The binder covers a mostly helical surface of the phage gp6-like head-tail connector protein from Alphaproteobacteria, where nonpolar side chains lie among charged ones. All structures here are predictions, and every binding outcome is computed from them rather than measured.

Target: MPALISLETAKRHLLIDYDDRDEDIQAKAEEATDIVVDYLKRPDHGWTFETVPGRVRAAILLTLGVIYEDREGQVDPLSDAVRSLLHRMRDPALA

Starting binder: SAREAWARLRAFLERNGQPLPPDDPSWEGASRAFEAFLDRIEELEEEAEEEEEAEELEEELEELTRYFFRFLLELRRARRRAHQ

Backbone model:
């Protein structure tokens, strides 16, 4: 799934100012986007960089940070913080 | 640091005329402050009439999200040290 955060935004979030990991960072930004969108159950969301809600963007950034910092794969990438931020965005009738 | 992240979240809310959450540097207090920040930034983005204004809001969202993430990392590290 295309990322909803730019590579530049991802690098600023991770405090990375070098270019030799750009492909990996981009892949992880796409993975973080997939994780958040799947949690919201909105595969056809229709968002762009410009229209994505701010809290969704924040959730993607937080998820990206978890994925990047946990190279051992021991931490659930959909953290409690992200779930808390997104809980109210899920359909209230089905919650 | 966690204290700096808290201060920035509260400063954003104060600057934008929002009620301040309790000064609680715990996980719950920081999360409440961050959620209030997100609620306010979404309102400001809906009200923004200029592209530059919207860009400033996006930059602030990115900055405060980064501070919140660093706060969460510091809490995780502190918990691990307490259990060693």
């Amino acid at each position: 799934m295309p990322a909803l955060i730019s590579l530049e935004t991802a690098k600023r979030h991770l405090l990375i100012d070098y270019d030799d990991r750009d492909e990996d960072i981009q892949a992880k930004a796409e993975e973080a986007t997939d994780i958040v969108v799947d949690y919201l159950k909105r595969p056809d969301h229709g968002w762009t960089f410009e229209t994505v809600p701010g809290r969704v963007r924040a959730a993607i950034l937080l998820t990206l940070g978890v994925i990047y910092e946990d190279r051992e794969g021991q931490v659930d990438p959909l953290s409690d913080a992200v779930r808390s931020l997104l809980h109210r965005m899920r359909d209230p009738a089905l919650a | 640091s966690a204290r700096e992240a808290w201060a920035r979240l509260r400063a954003f809310l104060e600057r934008n005329g929002q009620p301040l959450p309790p000064d609680d540097p715990s996980w719950e207090g920081a999360s409440r402050a961050f959620e209030a920040f997100l609620d306010r930034i979404e309102e400001l983005e809906e009200e923004a009439e200029e592209e530059e204004e919207a860009e400033e809001l996006e930059e602030e969202l990115e900055e405060l999200t980064r501070y919140f993430f660093r706060f969460l990392l510091e809490l995780r590290r502190a918990r691990r040290r307490a259990h060693q």

This 84-residue minibinder meets the target through its second and third helices. Each round mutates the parent, the best design so far, and is judged against it.

Q: Binder E58 and R70 form salt bridges with target R57 and E69, respectively. What does E58→Q + R70→N do?

A: The pair is predicted to be tolerated, with no real change, and the parent stays. Q58 packs against target R57, while N70 grazes target L15. Both bridges appear dispensable here.

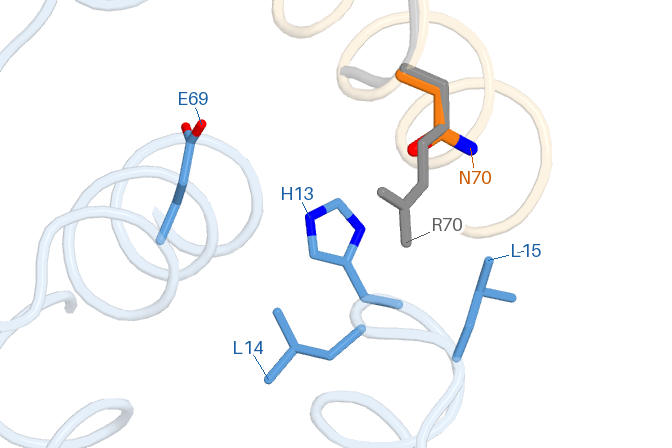
R70→N near target H13, L15 and E69, with the old side chain gray, the new one orange and target residues blue. Dashes in these pictures mark polar contacts in a single prediction; some don't hold up in repeat predictions, and the text doesn't count them.

Q: Binder F69 rests on target H13, L62, G65 and E69, and binder L72 skims target A81. What follows from F69→K + L72→K?

A: Computed binding goes down sharply, and no reliable pose emerges. Charged lysines probably suit this largely nonpolar patch poorly. The parent stays.

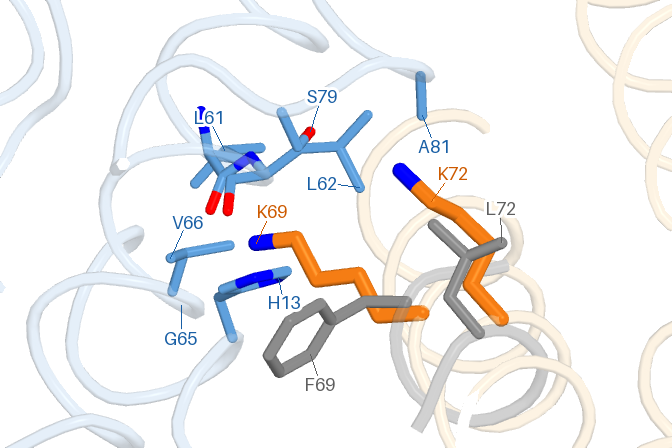
F69→K + L72→K on the parent's pose, near target H13, L62 and A81.

Q: Binder E58 pairs with target R57, binder L61 lies on target G54, and binder L73 on target E69. How does E58→A + L61→F + L73→E fare?

A: Predicted affinity is lower, so the parent stays. A58 has no lasting contact, and E73 sits near the like-charged target E69, which may repel it. F61 spreads over target G54, R57 and A58, but binder L38 and T65 lose target A58, perhaps displaced by the ring.

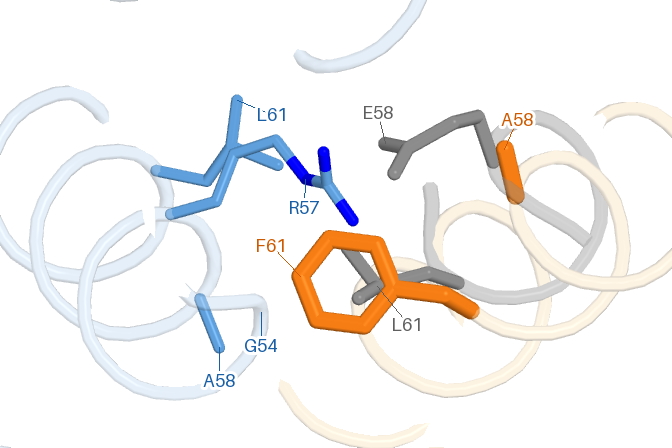
L61→F + E58→A beside target G54, R57 and A58.

Q: Binder F34 and L38 cover target A58 and L85, with L38 also on target R55. Binder F68 touches target L62, and binder E45 has no steady partner. What about F34→S + L38→H + E45→D + F68→Y?

A: The modelled interface deteriorates severely, leaving no trustworthy pose. Making this hydrophobic cluster more polar is a likely cause. Nothing is kept.

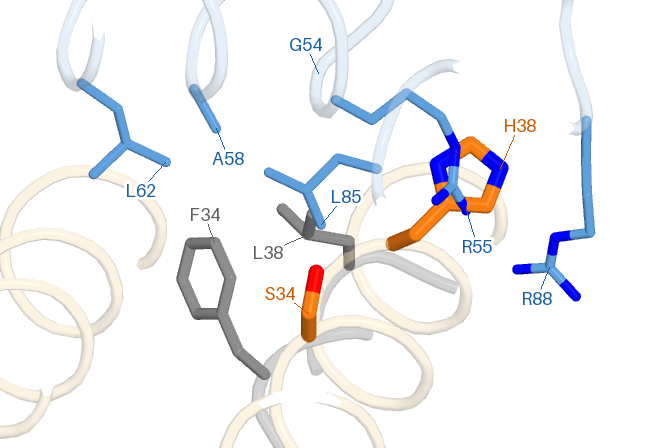
L38→H + F34→S on the parent's pose, near target R55, A58 and L85.

Q: Binder E62 hydrogen-bonds to target T9 and bridges target R12 and R57, while binder R66 lies on target H13 and L15. Binder F69 covers its patch around target L62, and binder L72 skims target A81. What does E62→Q + R66→Y + F69→M + L72→F bring?

A: This is expected to be a weaker binder and is dropped. Q62 hydrogen-bonds to target R12 and H13, Y66 touches target L15, M69 meets target H13, L14 and L62, and F72 reaches target V66 and S79. These contacts may not repay the lost salt bridges and the loss of position 69's packing on target G65 and E69.

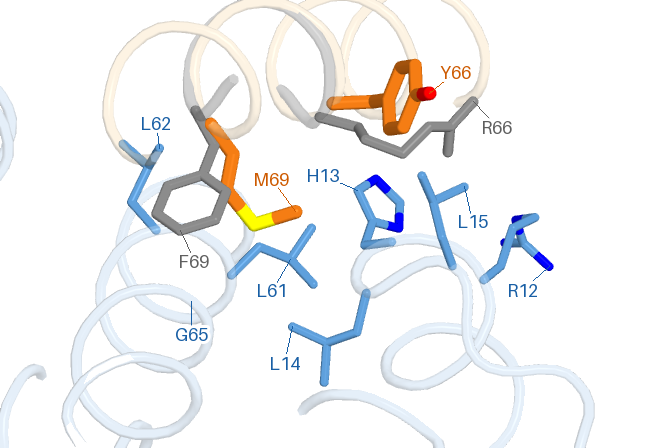
F69→M + R66→Y near target H13, L14, L15 and L62.

Q: Binder E58 bridges target R57, binder R66 and F69 share target H13, and binder R76 brushes target V75. How does E58→Y + R66→E + F69→Y + R76→F compare?

A: It is predicted to be highly damaging, and the parent stays. Without a dependable pose the cause is unclear, though the charge reversal at 66 and the added hydroxyl at 69 are candidates.

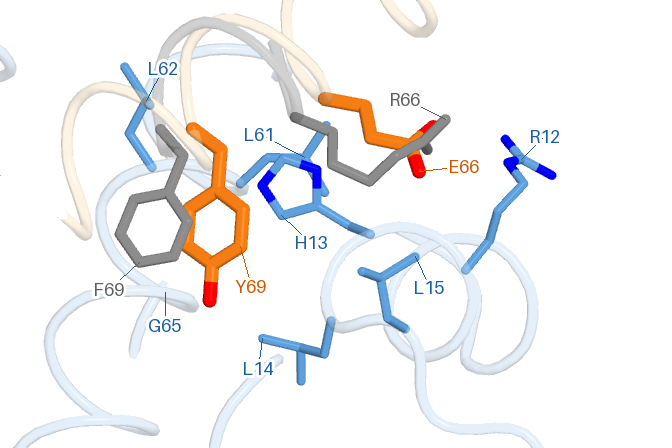
F69→Y + R66→E near target H13, L15 and L62.

Q: Binder F34 touches target A58 and L85, and binder D39 bridges target R55 and R88. Binder F69 and L73 both meet target E69. What happens with F34→I + D39→Q + F69→L + L73→M?

A: Predicted affinity is far lower, with no credible pose, and the parent stays. Retaining hydrophobic character is evidently not enough here; the aromatic shapes, D39's charge, or both may matter.

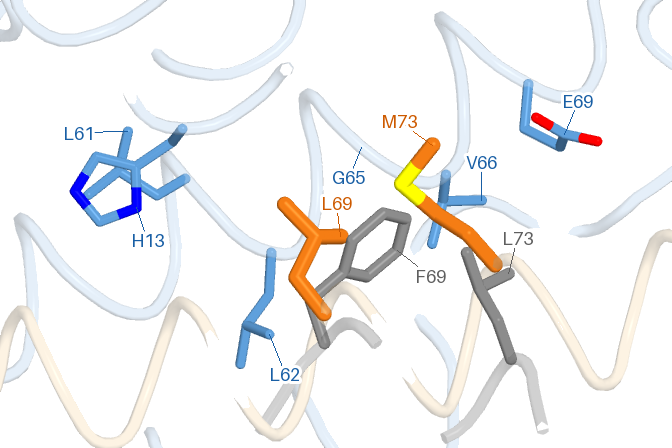
F69→L + L73→M near target H13, L62 and E69.

Q: Binder S31 and E45 have no steady partners, while binder F69 lies on target H13, L62, G65 and E69. What does S31→L + E45→R + F69→W do?

A: The modelled interface improves, making this the new parent. W69 keeps those contacts and adds target V66. L31 grazes target A81 and S84, and R45 grazes the stretch from target E50 to G54. The larger ring plausibly fills its patch better, but the three mutations share the credit.

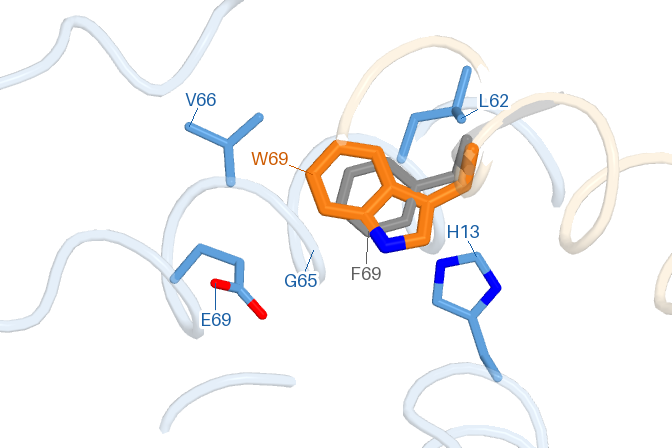
F69→W against target H13, L62, G65, V66 and E69.

Q: Binder E42 hydrogen-bonds to the backbone of target G54 and R55 and bridges R55. Binder E58 and E62 pair with target arginines, and binder R66 touches target H13 and L15. What follows from E42→R + E58→M + E62→R + R66→S?

A: Computed binding goes down steeply, and no convincing pose is found. Arginines replacing acids would face target R12, R55 and R57, so repulsion is likely. The parent stays.

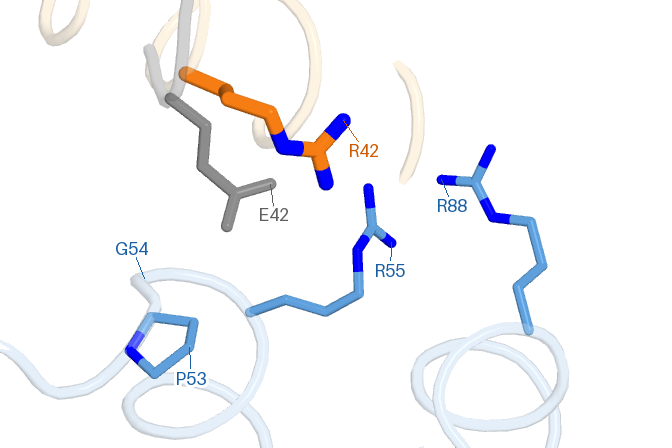
E42→R on the parent's pose, near target G54, R55 and R88.

Q: Binder F34 now touches target L62 and L85, and binder L38 target R55. Binder E58 bridges target R57, and binder R66 spans target H13 and L15. How does F34→M + L38→V + E58→Q + R66→K fare?

A: Predicted affinity is lower, and the set is discarded. V38 keeps target R55 and Q58 hydrogen-bonds to target R57, but M34 loses target L62 and K66 loses target L15. Thinner packing may be responsible.

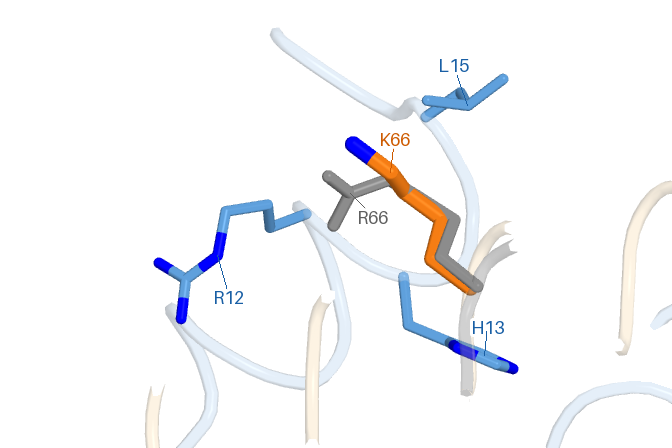
R66→K near target R12, H13 and L15.

Q: Binder R70 now rests on target L15, and binder L72 skims target A81. What about R70→Y + L72→E?

A: The pair is predicted to be advantageous and enters the parent. Y70 has no stable contact, and E72 only brushes target L62 and A81, so the contacts do not explain the gain.

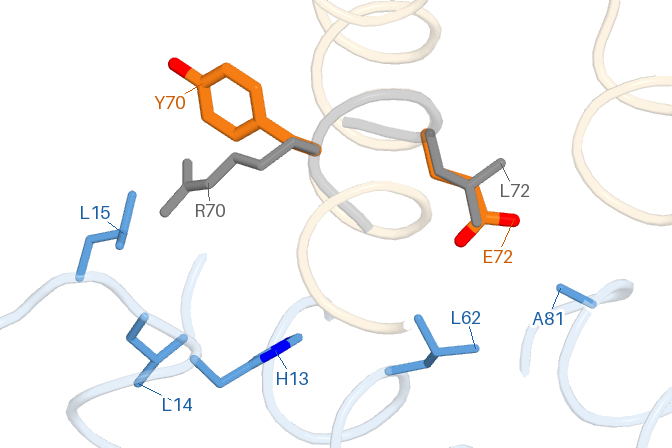
R70→Y + L72→E near target H13, L15, L62 and A81.

Q: Binder W27 packs against target D80 and A81, while binder E62 hydrogen-bonds to target T9 and bridges target R12. What does W27→Y + E62→D do?

A: Computed binding goes down, and the parent stays. Y27 hydrogen-bonds to the backbone of target A81, D62 switches to target R57, and binder W69 loses target L62. Reduced packing by the large rings may be the cost.

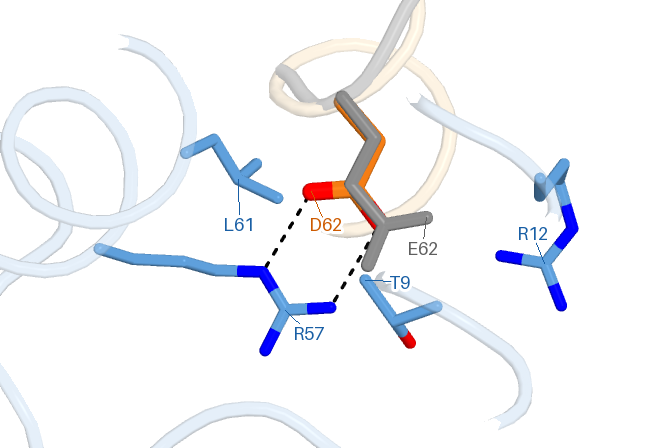
E62→D among target T9, R12 and R57.

Q: Binder L31 touches target A81, binder W69 spans target H13, L62, G65, V66 and E69, and binder L73 meets target E69. How does L31→M + W69→Q + L73→K compare?

A: A much weaker binder is expected, with no reliable pose, so the parent stays. Glutamine probably cannot replace tryptophan's broad nonpolar face.

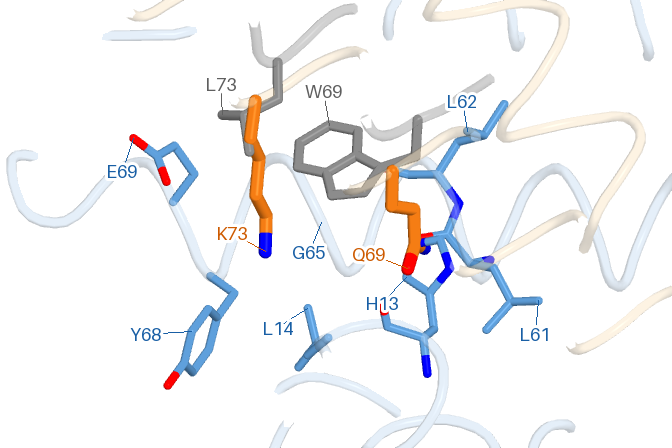
W69→Q + L73→K on the parent's pose, near target H13, L62 and E69.

Q: Binder E4 has no steady partner, and binder E35 hydrogen-bonds to target S84 and touches target L85. Binder L61 lies on target G54, and binder E62 engages target T9 and R12. What does E4→R + E35→M + L61→V + E62→D bring?

A: Predicted affinity is higher, and all four carry forward. R4 stays free, M35 packs on target S84, V61 keeps target G54, and D62 bridges target R57. Binder L31 gains target S84 and binder Y70 bonds to target H13's backbone, though binder E42 loses its backbone bonds. Added packing may help. E62→D also appeared in round 12's decline, so its own effect is unresolved.

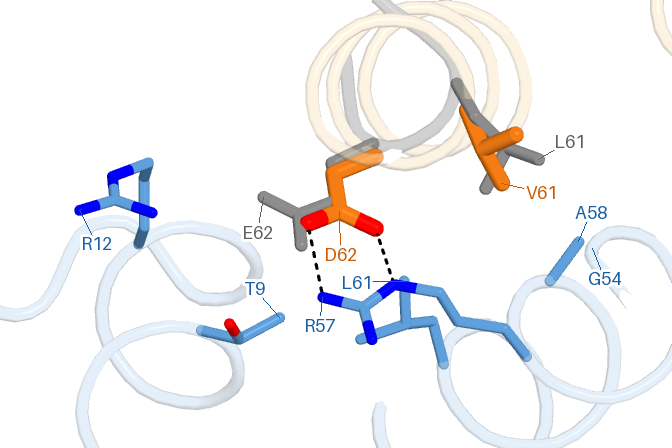
E62→D + L61→V near target R12, G54 and R57.

Q: Binder M35 touches target S84, binder L38 covers target R55 and A58, binder D62 bridges target R57, and binder R76 skims target V66, V75 and S79. What follows from M35→Q + L38→K + D62→F + R76→L?

A: The modelled interface deteriorates badly, yielding no dependable pose. Lysine beside target R55 and the loss of an acid beside target R57 are plausible causes. The parent stays.

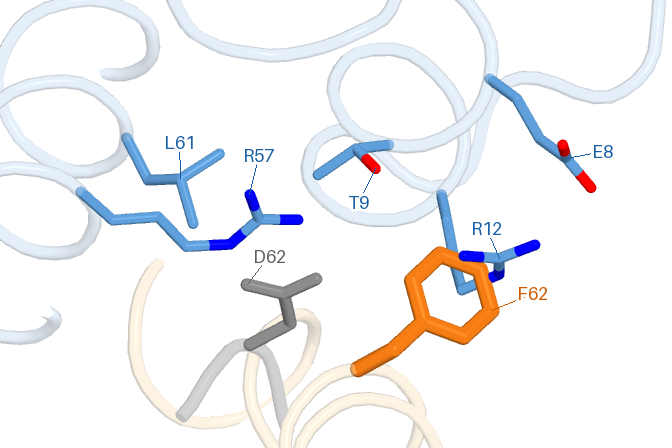
D62→F on the parent's pose, near target T9, R12 and R57.

Q: Binder F34 meets target L62 and L85, and binder L38 target R55 and A58. Binder Y70 bonds to the backbone of target H13 and L14, and binder E72 grazes target S79 and A81. How does F34→H + L38→F + Y70→F + E72→I fare?

A: It is predicted to be very damaging, with no credible pose, and is dropped. Polarity at 34, crowding at 38 or the missing hydroxyl at 70 could each contribute.

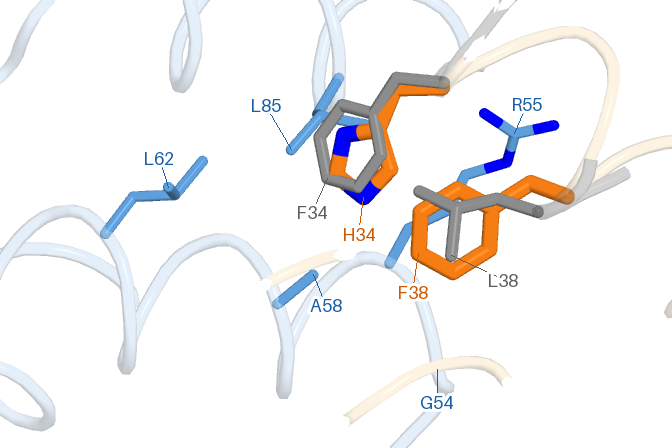
L38→F + F34→H near target A58, L62 and L85.

The best design comes from round 14 and includes the mutations of rounds 8 and 11. It has a confidently modelled interface and is expected to be a much stronger binder than the start.

Final binder: SARRAWARLRAFLERNGQPLPPDDPSWEGALRAFMAFLDRIEELREEAEEEEEAEELEEEVDELTRYFWYFELELRRARRRAHQ

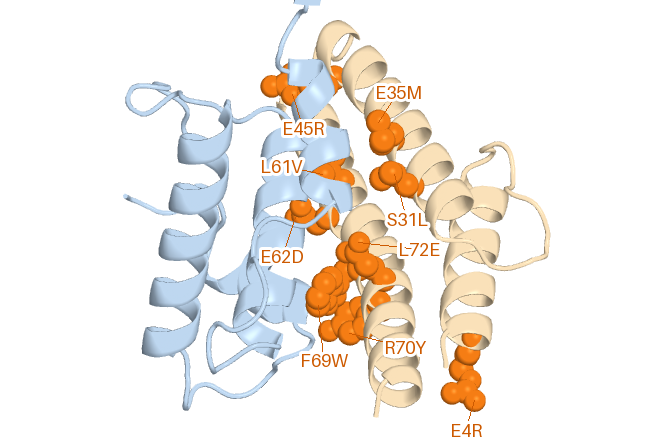
The final complex, with the target pale blue, the binder pale orange and side chains that differ from the start as orange spheres.

Since mutations always came in groups, preferences at single positions remain inferences. The predictions favor a hydrophobic center: tryptophan at binder 69 over target H13, L62, G65 and V66, and binder F34, L38, T65 and F68 across target A58, L62 and L85. Binder W27, L31 and M35 extend this cover over target A81 and S84.

Around that center, they favor acids at binder 39 and 62 facing the target's arginines, with the acid at 58 more negotiable. A modest nonpolar side chain at binder 61 suits target G54, arginine at 66 lies on target H13, and tyrosine at 70 reaches the backbone of target H13 and L14. The predictions argue against small or polar replacements at 34, 38 and 69, positive charges opposite target R12, R55 and R57, and an acid beside target E69.